The target is a bacterial phasin domain-containing protein: MNQQFRMVKQMIDMQRASSDGMINSMIMMWDQTGSFLEGAAWLPEEGRKALKQWIDMNKKACENLKNAIDSGYSSMEGFCGATAQKEERHAA

The starting design is a 90-residue minibinder: DDDDDDDDALAFLLLQLRAFQQAVQDAKNGKPSDAIDALVPLGRRFVRQVPRKNPAFVPSVGSFIDFLEAAAKDDPGARRILRDLRRELR

Structure prediction before any mutation:
């Protein structure tokens, strides 16, 4: 019983780390790519402003998604931990 | 597996990032028209999918269309398509 909960927690931890890493890399790529293009001579000022707004909105969306995923994983870990503690007390 | 909303949001953000990276690559190696030609069909996909699947990203699609319209200032055909997409997006 407790081993199943530990396996589930380990799986949750692995998925969280993978998701966070991917999303953090996406945020960094938005910044890196955006800095390069914002100086492009062919892009008129209206386009540069719209591009910056689009970039900022996507970075914010990535941050919001990461926070939502982290909160979901934290809730799952708390639920699994509470369930495992409940099972241990019944066994005791 | 009815709860794929976070996976859908992640896939959409990845798609936007890839589209952006492609636009930057096209702008470095060619004319803005090449980037516009590649990105307008993607904008059409966003306009059709995002309000239904990921409504929180509707403002992002709007900004993407604004970027393309400004980048396409010398391309009346592309600007007409983008104006129609903006109307479809609401």
């Amino acid at each position: 019983m407790n081993q199943q909960f530990r396996m589930v927690k380990q799986m949750i931890d692995m998925q969280r780390a993978s998701s966070d890493g991917m999303i953090n890399s996406m945020i960094m790529m938005w910044d890196q790519t955006g800095s390069f293009l914002e100086g492009a001579a062919w892009l008129p000022e209206e386009g540069r402003k719209a591009l910056k707004q689009w970039i900022d909105m996507n970075k914010k969306a990535c941050e919001n998604l990461k926070n939502a995923i982290d909160s979901g994983y934290s809730s799952m870990e708390g639920f699994c931990g509470a369930t495992a503690q409940k099972e241990e007390r019944h066994a005791a | 597996d009815d709860d794929d909303d976070d996976d859908d949001a992640l896939a959409f953000l990845l798609l936007q990032l890839r589209a952006f990276q492609q636009a930057v690559q096209d702008a470095k190696n060619g004319k803005p028209s090449d980037a516009i030609d590649a990105l307008v069909p993607l904008g059409r996909r966003f306009v059709r999918q995002v309000p239904r699947k990921n409504p929180a990203f509707v403002p992002s699609v709007g900004s993407f269309i604004d970027f393309l319209e400004a980048a396409a200032k010398d391309d009346p055909g592309a600007r007409r398509i983008l104006r129609d997409l903006r109307r479809e997006l609401r």

The site is a largely helical, hydrophobic surface of the target. The binder's first helix lies against target Met22, Met26, Trp30, Leu37 and Leu65, its second reaches the loop residue Trp42, and its third runs past Leu51, Trp54 and Met57. All structures and binding outcomes here are computed predictions, with no measured affinities behind them.

## Design 1: F64W

Phe64, in the binder's third helix, packs against target Trp54. The predicted binding call for F64W is a large loss against the starting design. No reliable binding arrangement emerges, possibly because the larger double ring has too little room beside Trp54.

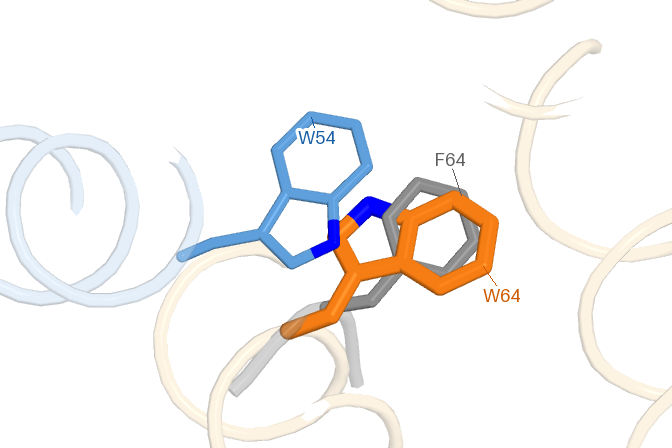
F64W overlaid on the earlier pose near target Trp54, with the old side chain gray, the new one orange and target residues blue. Throughout, dashed lines are the polar contacts of just the one model drawn; the description keeps to bonds found in a majority of the models.

## Design 2: L13Y

Leu13, in the binder's first helix, rests on target Ala61, Cys62 and Leu65. With L13Y, predicted binding moves downward. The model cannot place the binder with confidence, and a rigid ring with a polar tip may fit this nonpolar patch poorly. The starting design remains the best design so far.

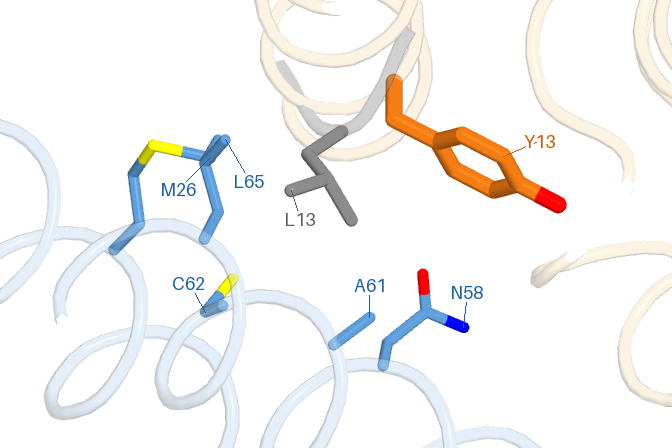
L13Y overlaid on the earlier pose near target Ala61, Cys62 and Leu65.

## Design 3: D6N and Q16S

Both swaps lie in the first helix. Binder Asp6 grazes target Leu65 and Ile69, while Gln16 packs on Trp30 and Trp54 and hydrogen-bonds to Trp54 and Asn58. Predicted binding after the pair improves greatly, and both swaps are carried forward.

Asn6 now packs on target Leu65, Ser16 keeps only Trp30, and binder Leu13 gains target Asn58. Removing a charge beside hydrophobic residues may help, as may a smaller side chain that lets the helices settle together, but the two effects cannot be separated.

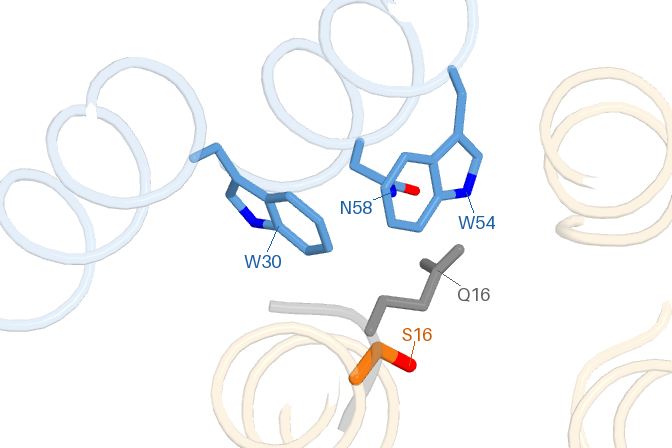
Q16S with target Trp30, Trp54 and Asn58.

## Design 4: F20A and F64K

Binder Phe20, in the first helix, nestles among target Trp30, Thr33, Gly34, Leu37, Leu51 and Trp54, and Phe64 also meets Trp54. The predicted call for F20A with F64K is a large loss against the best design so far. No dependable complex is found. Alanine would leave a cavity and lysine would bring charge to a hydrophobic surface, so either could be responsible.

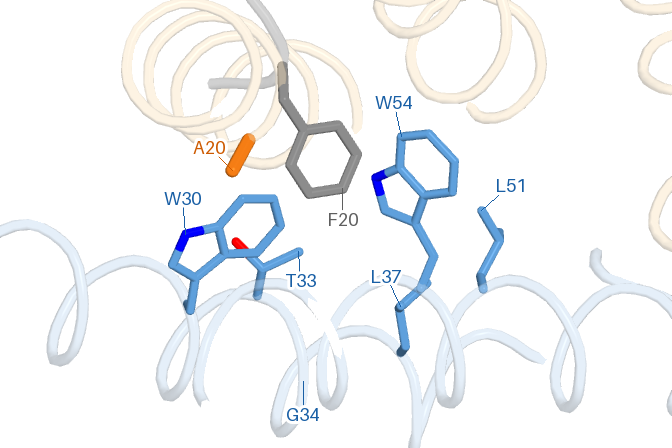
F20A with target Trp30, Thr33, Leu37, Leu51 and Trp54.

## Design 5: L13V and Q21F

In the first helix, binder Leu13 touches target Asn58, Ala61 and Cys62, and Gln21 touches Thr33. With both swaps, the predicted direction is sharply downward, and the binder's placement becomes uncertain. Valine is shorter than leucine and less suited to a helix, while phenylalanine adds bulk near target Thr33. Their separate effects are unknown.

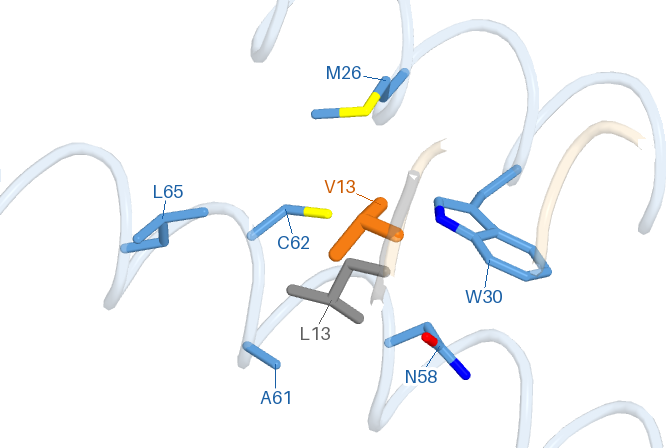
L13V with target Asn58, Ala61, Cys62 and Leu65.

## Design 6: F67W

Phe67, in the binder's third helix, packs among target Leu37, Leu43, Ala50 and Leu51. Modelled binding after F67W deteriorates greatly. The binder adopts a different pose, with Trp67 against target Asn67, Ala68 and Ser71 and hydrogen-bonded to the serine. The move suggests that the original pocket cannot take the larger ring.

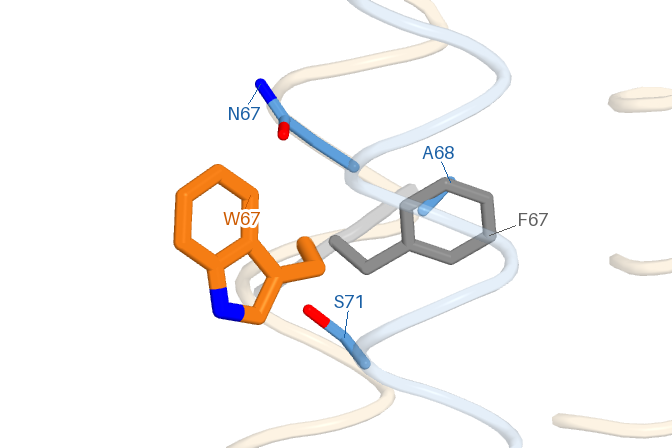
F67W with target Asn67, Ala68 and Ser71, the old binder overlaid on the new pose.

## Design 7: F20M and F64I

Binder Phe20 occupies the hollow lined by target Trp30, Leu37 and Trp54, and Phe64 leans on Trp54. The computed call for these swaps is a large loss, with no convincing pose. Both replacements are hydrophobic, so nonpolar character alone seems insufficient. A flat aromatic ring probably matters at one or both positions.

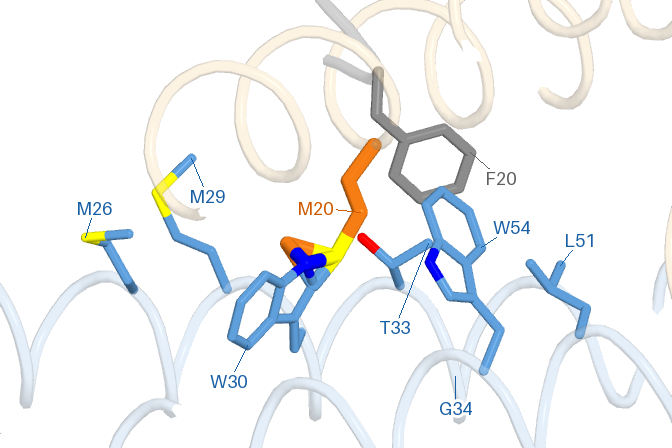
F20M with target Trp30, Thr33, Gly34, Leu51 and Trp54.

## Design 8: F64Y

This swap adds a hydroxyl to binder Phe64, the ring lying against target Trp54. Predicted binding moves upward, and F64Y joins D6N and Q16S in the best design so far.

Tyr64 still packs on Trp54, while binder Ser60 loses a hydrogen bond to that residue and Phe67 loses target Leu37. These contacts do not explain the gain. Tyrosine does preserve the single flat ring, unlike tryptophan, lysine or isoleucine, which may be why it fits.

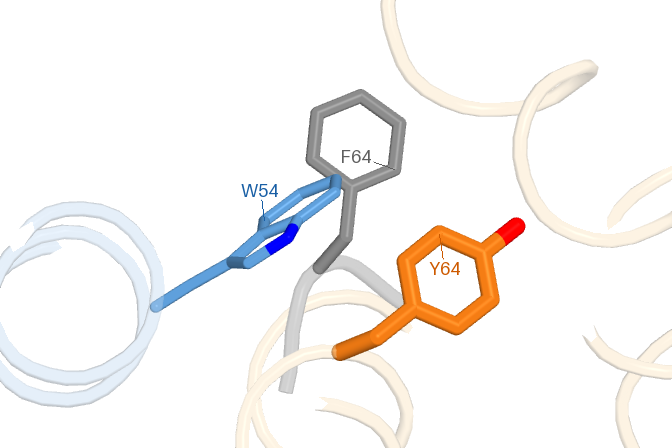
F64Y with target Trp54.

## Design 9: K28M and S63Q

Binder Lys28, in the first helix, packs on target Phe36, and Ser63, in the third, on Gln53 and Trp54. Predicted binding after the two swaps deteriorates markedly. The pose changes, bringing Met28 onto target Met22 and Met26 and leaving Gln63 just brushing Ser71. Glutamine may crowd the target helix, or methionine may favor a competing hydrophobic patch.

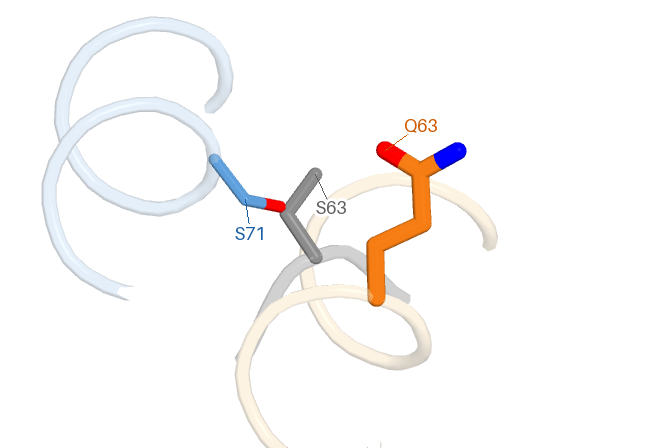
S63Q with target Ser71, the old binder overlaid on the new pose.

## Design 10: F20H and D66L

Binder Phe20 contacts target Trp30, Thr33, Leu37, Leu51, Trp54 and Ile55, whereas Asp66, in the third helix, only skims Ala50. The predicted call for the pair is a large loss.

His20 keeps the other contacts but loses both target leucines, Leu66 still only skims Ala50, and binder Ser16 gains a hydrogen bond to target Asn58. A smaller, more polar ring plausibly fills the hollow less well, although D66L may contribute.

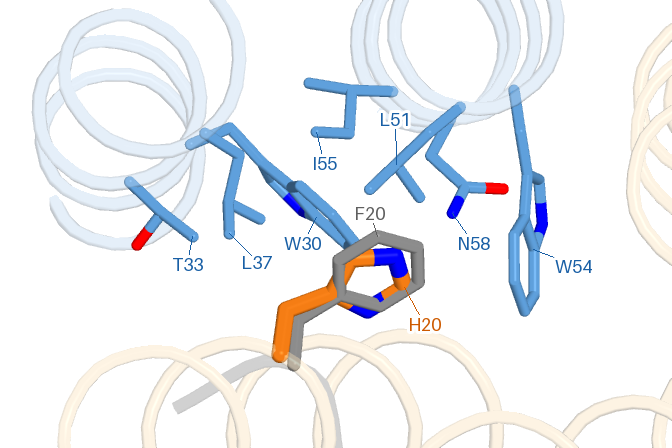
F20H with target Trp30, Thr33, Leu37, Leu51, Trp54 and Ile55.

## Design 11: L13I and L17F

Binder Leu13 lies on target Asn58, Ala61 and Cys62, and Leu17, a helical turn away, on Met26, Met29 and Trp30. With these swaps, computed binding moves steeply downward. Ile13 trades Asn58 for Met26, and Phe17 loses Met26. The surface may be sensitive to side-chain shape, since every design replacing Leu13 has fared worse, but L17F could equally be the cause here.

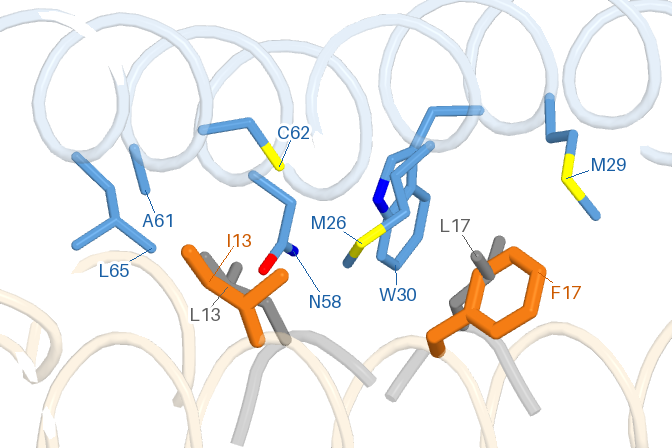
L13I and L17F with target Met26, Met29, Trp30, Asn58, Ala61 and Cys62.

## Design 12: L14Q and P59E

Binder Leu14, in the first helix, packs on target Met26, and Pro59, early in the third, has only a glancing contact with Met57. Predicted binding after the pair improves, and both swaps enter the best design so far.

Gln14 retains Met26 and Glu59 packs on Met57. Binder Ser60 gains hydrogen bonds to target Trp54, including a backbone bond, and Leu39 gains Leu37, while Lys28 leaves Phe36 and Ser63 leaves Gln53. Replacing proline may let the third helix seat more closely, though neither swap is tested alone.

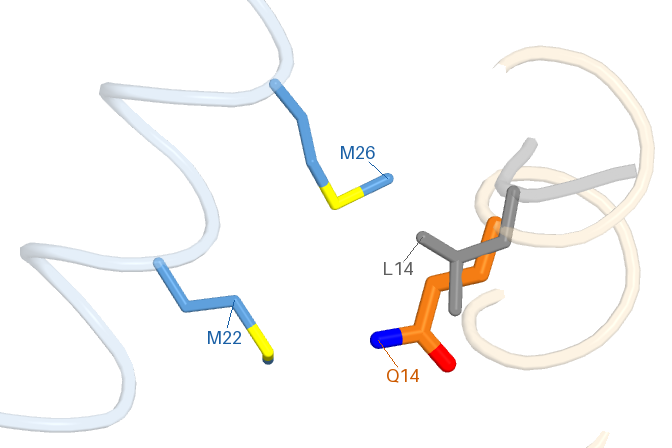
L14Q with target Met22 and Met26.

## Design 13: K73P

Lys73, in a binder loop, forms a salt bridge with target Glu46. The predicted call for K73P is essentially no change, and the swap is not kept. Pro73 makes no lasting contact with the target, and a few contacts shift elsewhere. The salt bridge seems to add little, perhaps because water competes for charges at the rim of the interface.

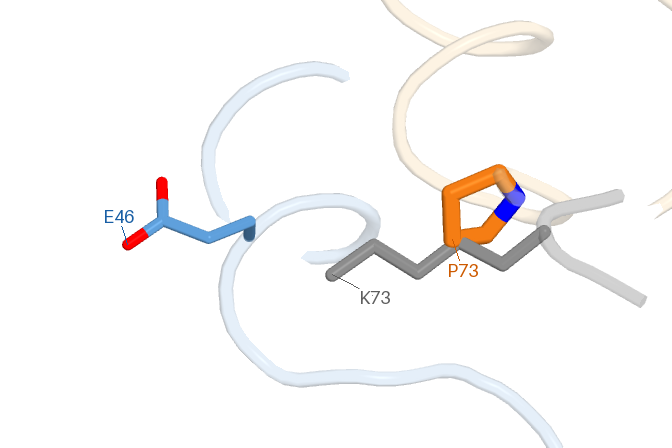
K73P with target Glu46.

## Design 14: A35S and A71S

Binder Ala35, in the second helix, packs on target Trp42, and Ala71, in the third, lightly touches Trp42, Leu43 and Pro44. With serine at both positions, predicted binding falls sharply and no trustworthy pose remains. Hydroxyls may be unwelcome against this nonpolar loop, or serine may weaken the binder's helices. Either swap could account for the result.

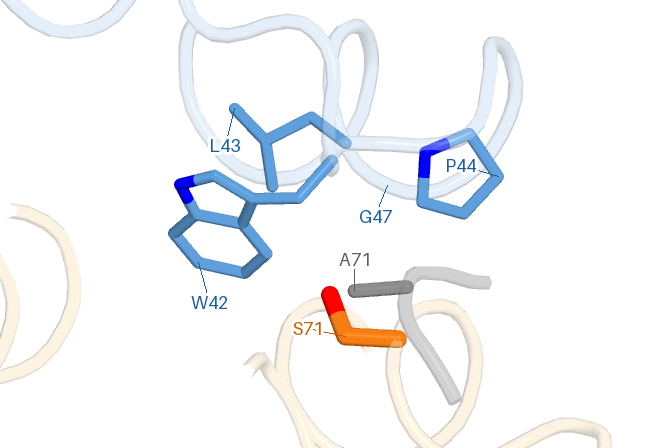
A71S with target Trp42, Leu43, Pro44 and Gly47.

## Design 15: S63G and D66T

In the third helix, binder Ser63 packs on target Trp54 and Asp66 grazes Ala50. Modelled binding after these swaps deteriorates greatly.

Gly63 only brushes target Trp54 and Met57, and Thr66 packs on Gln53. Elsewhere, contacts with target Leu51, Trp42 and Phe36 appear, while binder Gln21, Leu39 and Phe57 lose theirs with Thr33, Leu37 and Ala61. This mixed exchange offers no clear explanation, though both new residues are relatively poor helix formers.

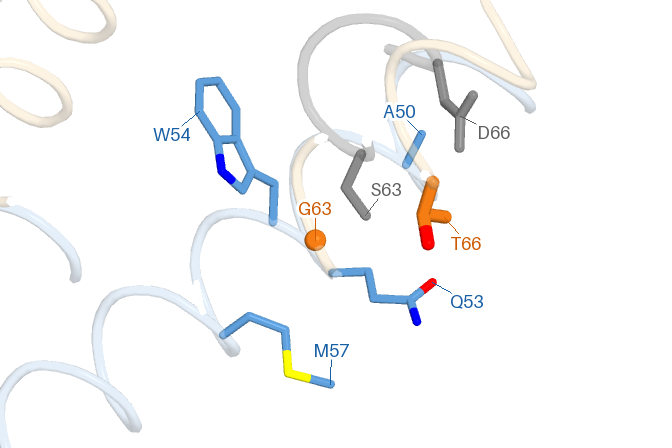
S63G and D66T with target Ala50, Gln53, Trp54 and Met57.

## Design 16: F67L

Binder Phe67 sits among target Leu37, Leu43, Ala50 and Leu51. The predicted call for F67L is a large loss. Leu67 reaches only Leu43 and Leu51, and the binder's Gln21 and Leu39 lose target Thr33 and Leu37, despite new contacts with Trp42 and Leu65. Taken with F67W, this suggests a pocket that leucine underfills and tryptophan overfills.

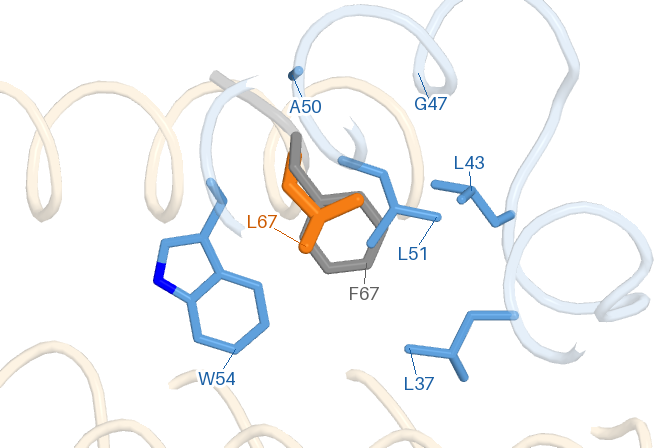
F67L with target Leu37, Leu43, Ala50 and Leu51.

## Design 17: S63G

Binder Ser63, which packs on target Trp54, now becomes glycine with no other swap. Predicted binding moves in neither direction to any real degree, and the serine stays. Gly63 only grazes Trp54, and binder Ile36 gains target Trp42. The serine side chain appears dispensable, which implicates D66T, alone or combined with glycine, in the predicted loss of design 15.

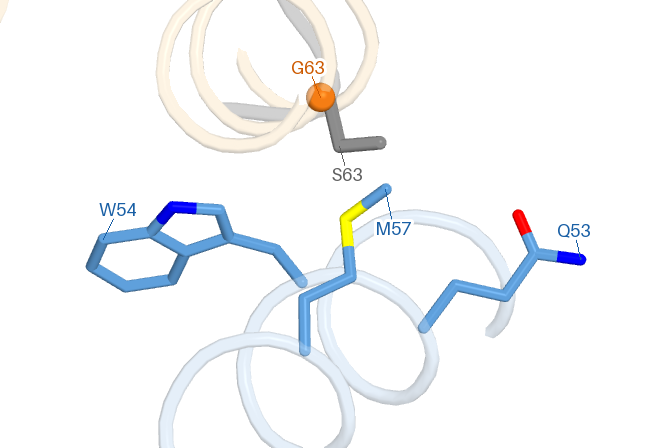
S63G with target Gln53, Trp54 and Met57.

## What the predictions favor

The overall best is design 12, carrying D6N, L14Q, Q16S, P59E and F64Y. It has a confidently modelled interface and is predicted to bind far better than the starting design: DDDDDNDDALAFLQLSLRAFQQAVQDAKNGKPSDAIDALVPLGRRFVRQVPRKNPAFVESVGSYIDFLEAAAKDDPGARRILRDLRRELR

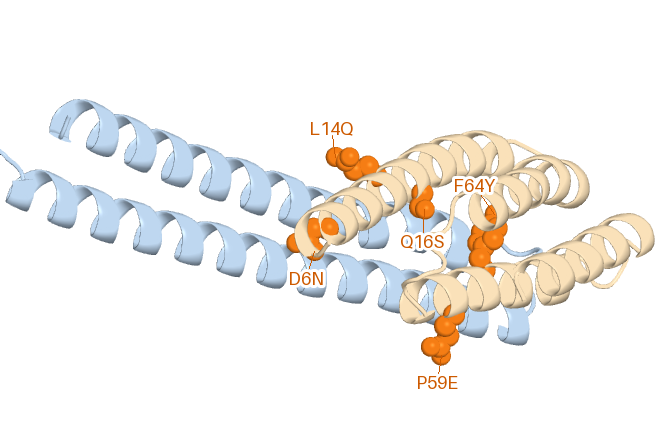
The final complex, with the target pale blue, the binder pale orange and side chains that differ from the start as orange spheres.

The predictions favor closely fitted aromatic rings at the center of the interface. Binder position 67 wants phenylalanine for the pocket of target Leu37, Leu43, Ala50 and Leu51, and position 64 does best with tyrosine against Trp54. Phe20 appears important among target Trp30, Leu37 and Trp54, although it is only ever changed alongside another residue. Leucine is favored at binder position 13, facing target Ala61 and Cys62, and more tentatively at 17, facing Met26 and Trp30.

Around this core, the modelled gains come from two pairs of binder residues, Asn6 with Ser16 and Gln14 with Glu59. Small residues suit position 63, and the salt bridge to target Glu46 seems optional. The predictions argue against tryptophan at 64 or 67, leucine at 67 and tyrosine at 13. With less certainty, they also discourage shrinking Phe20, replacing Asp66, or putting serines in place of the binder alanines that face the target's Trp42 loop.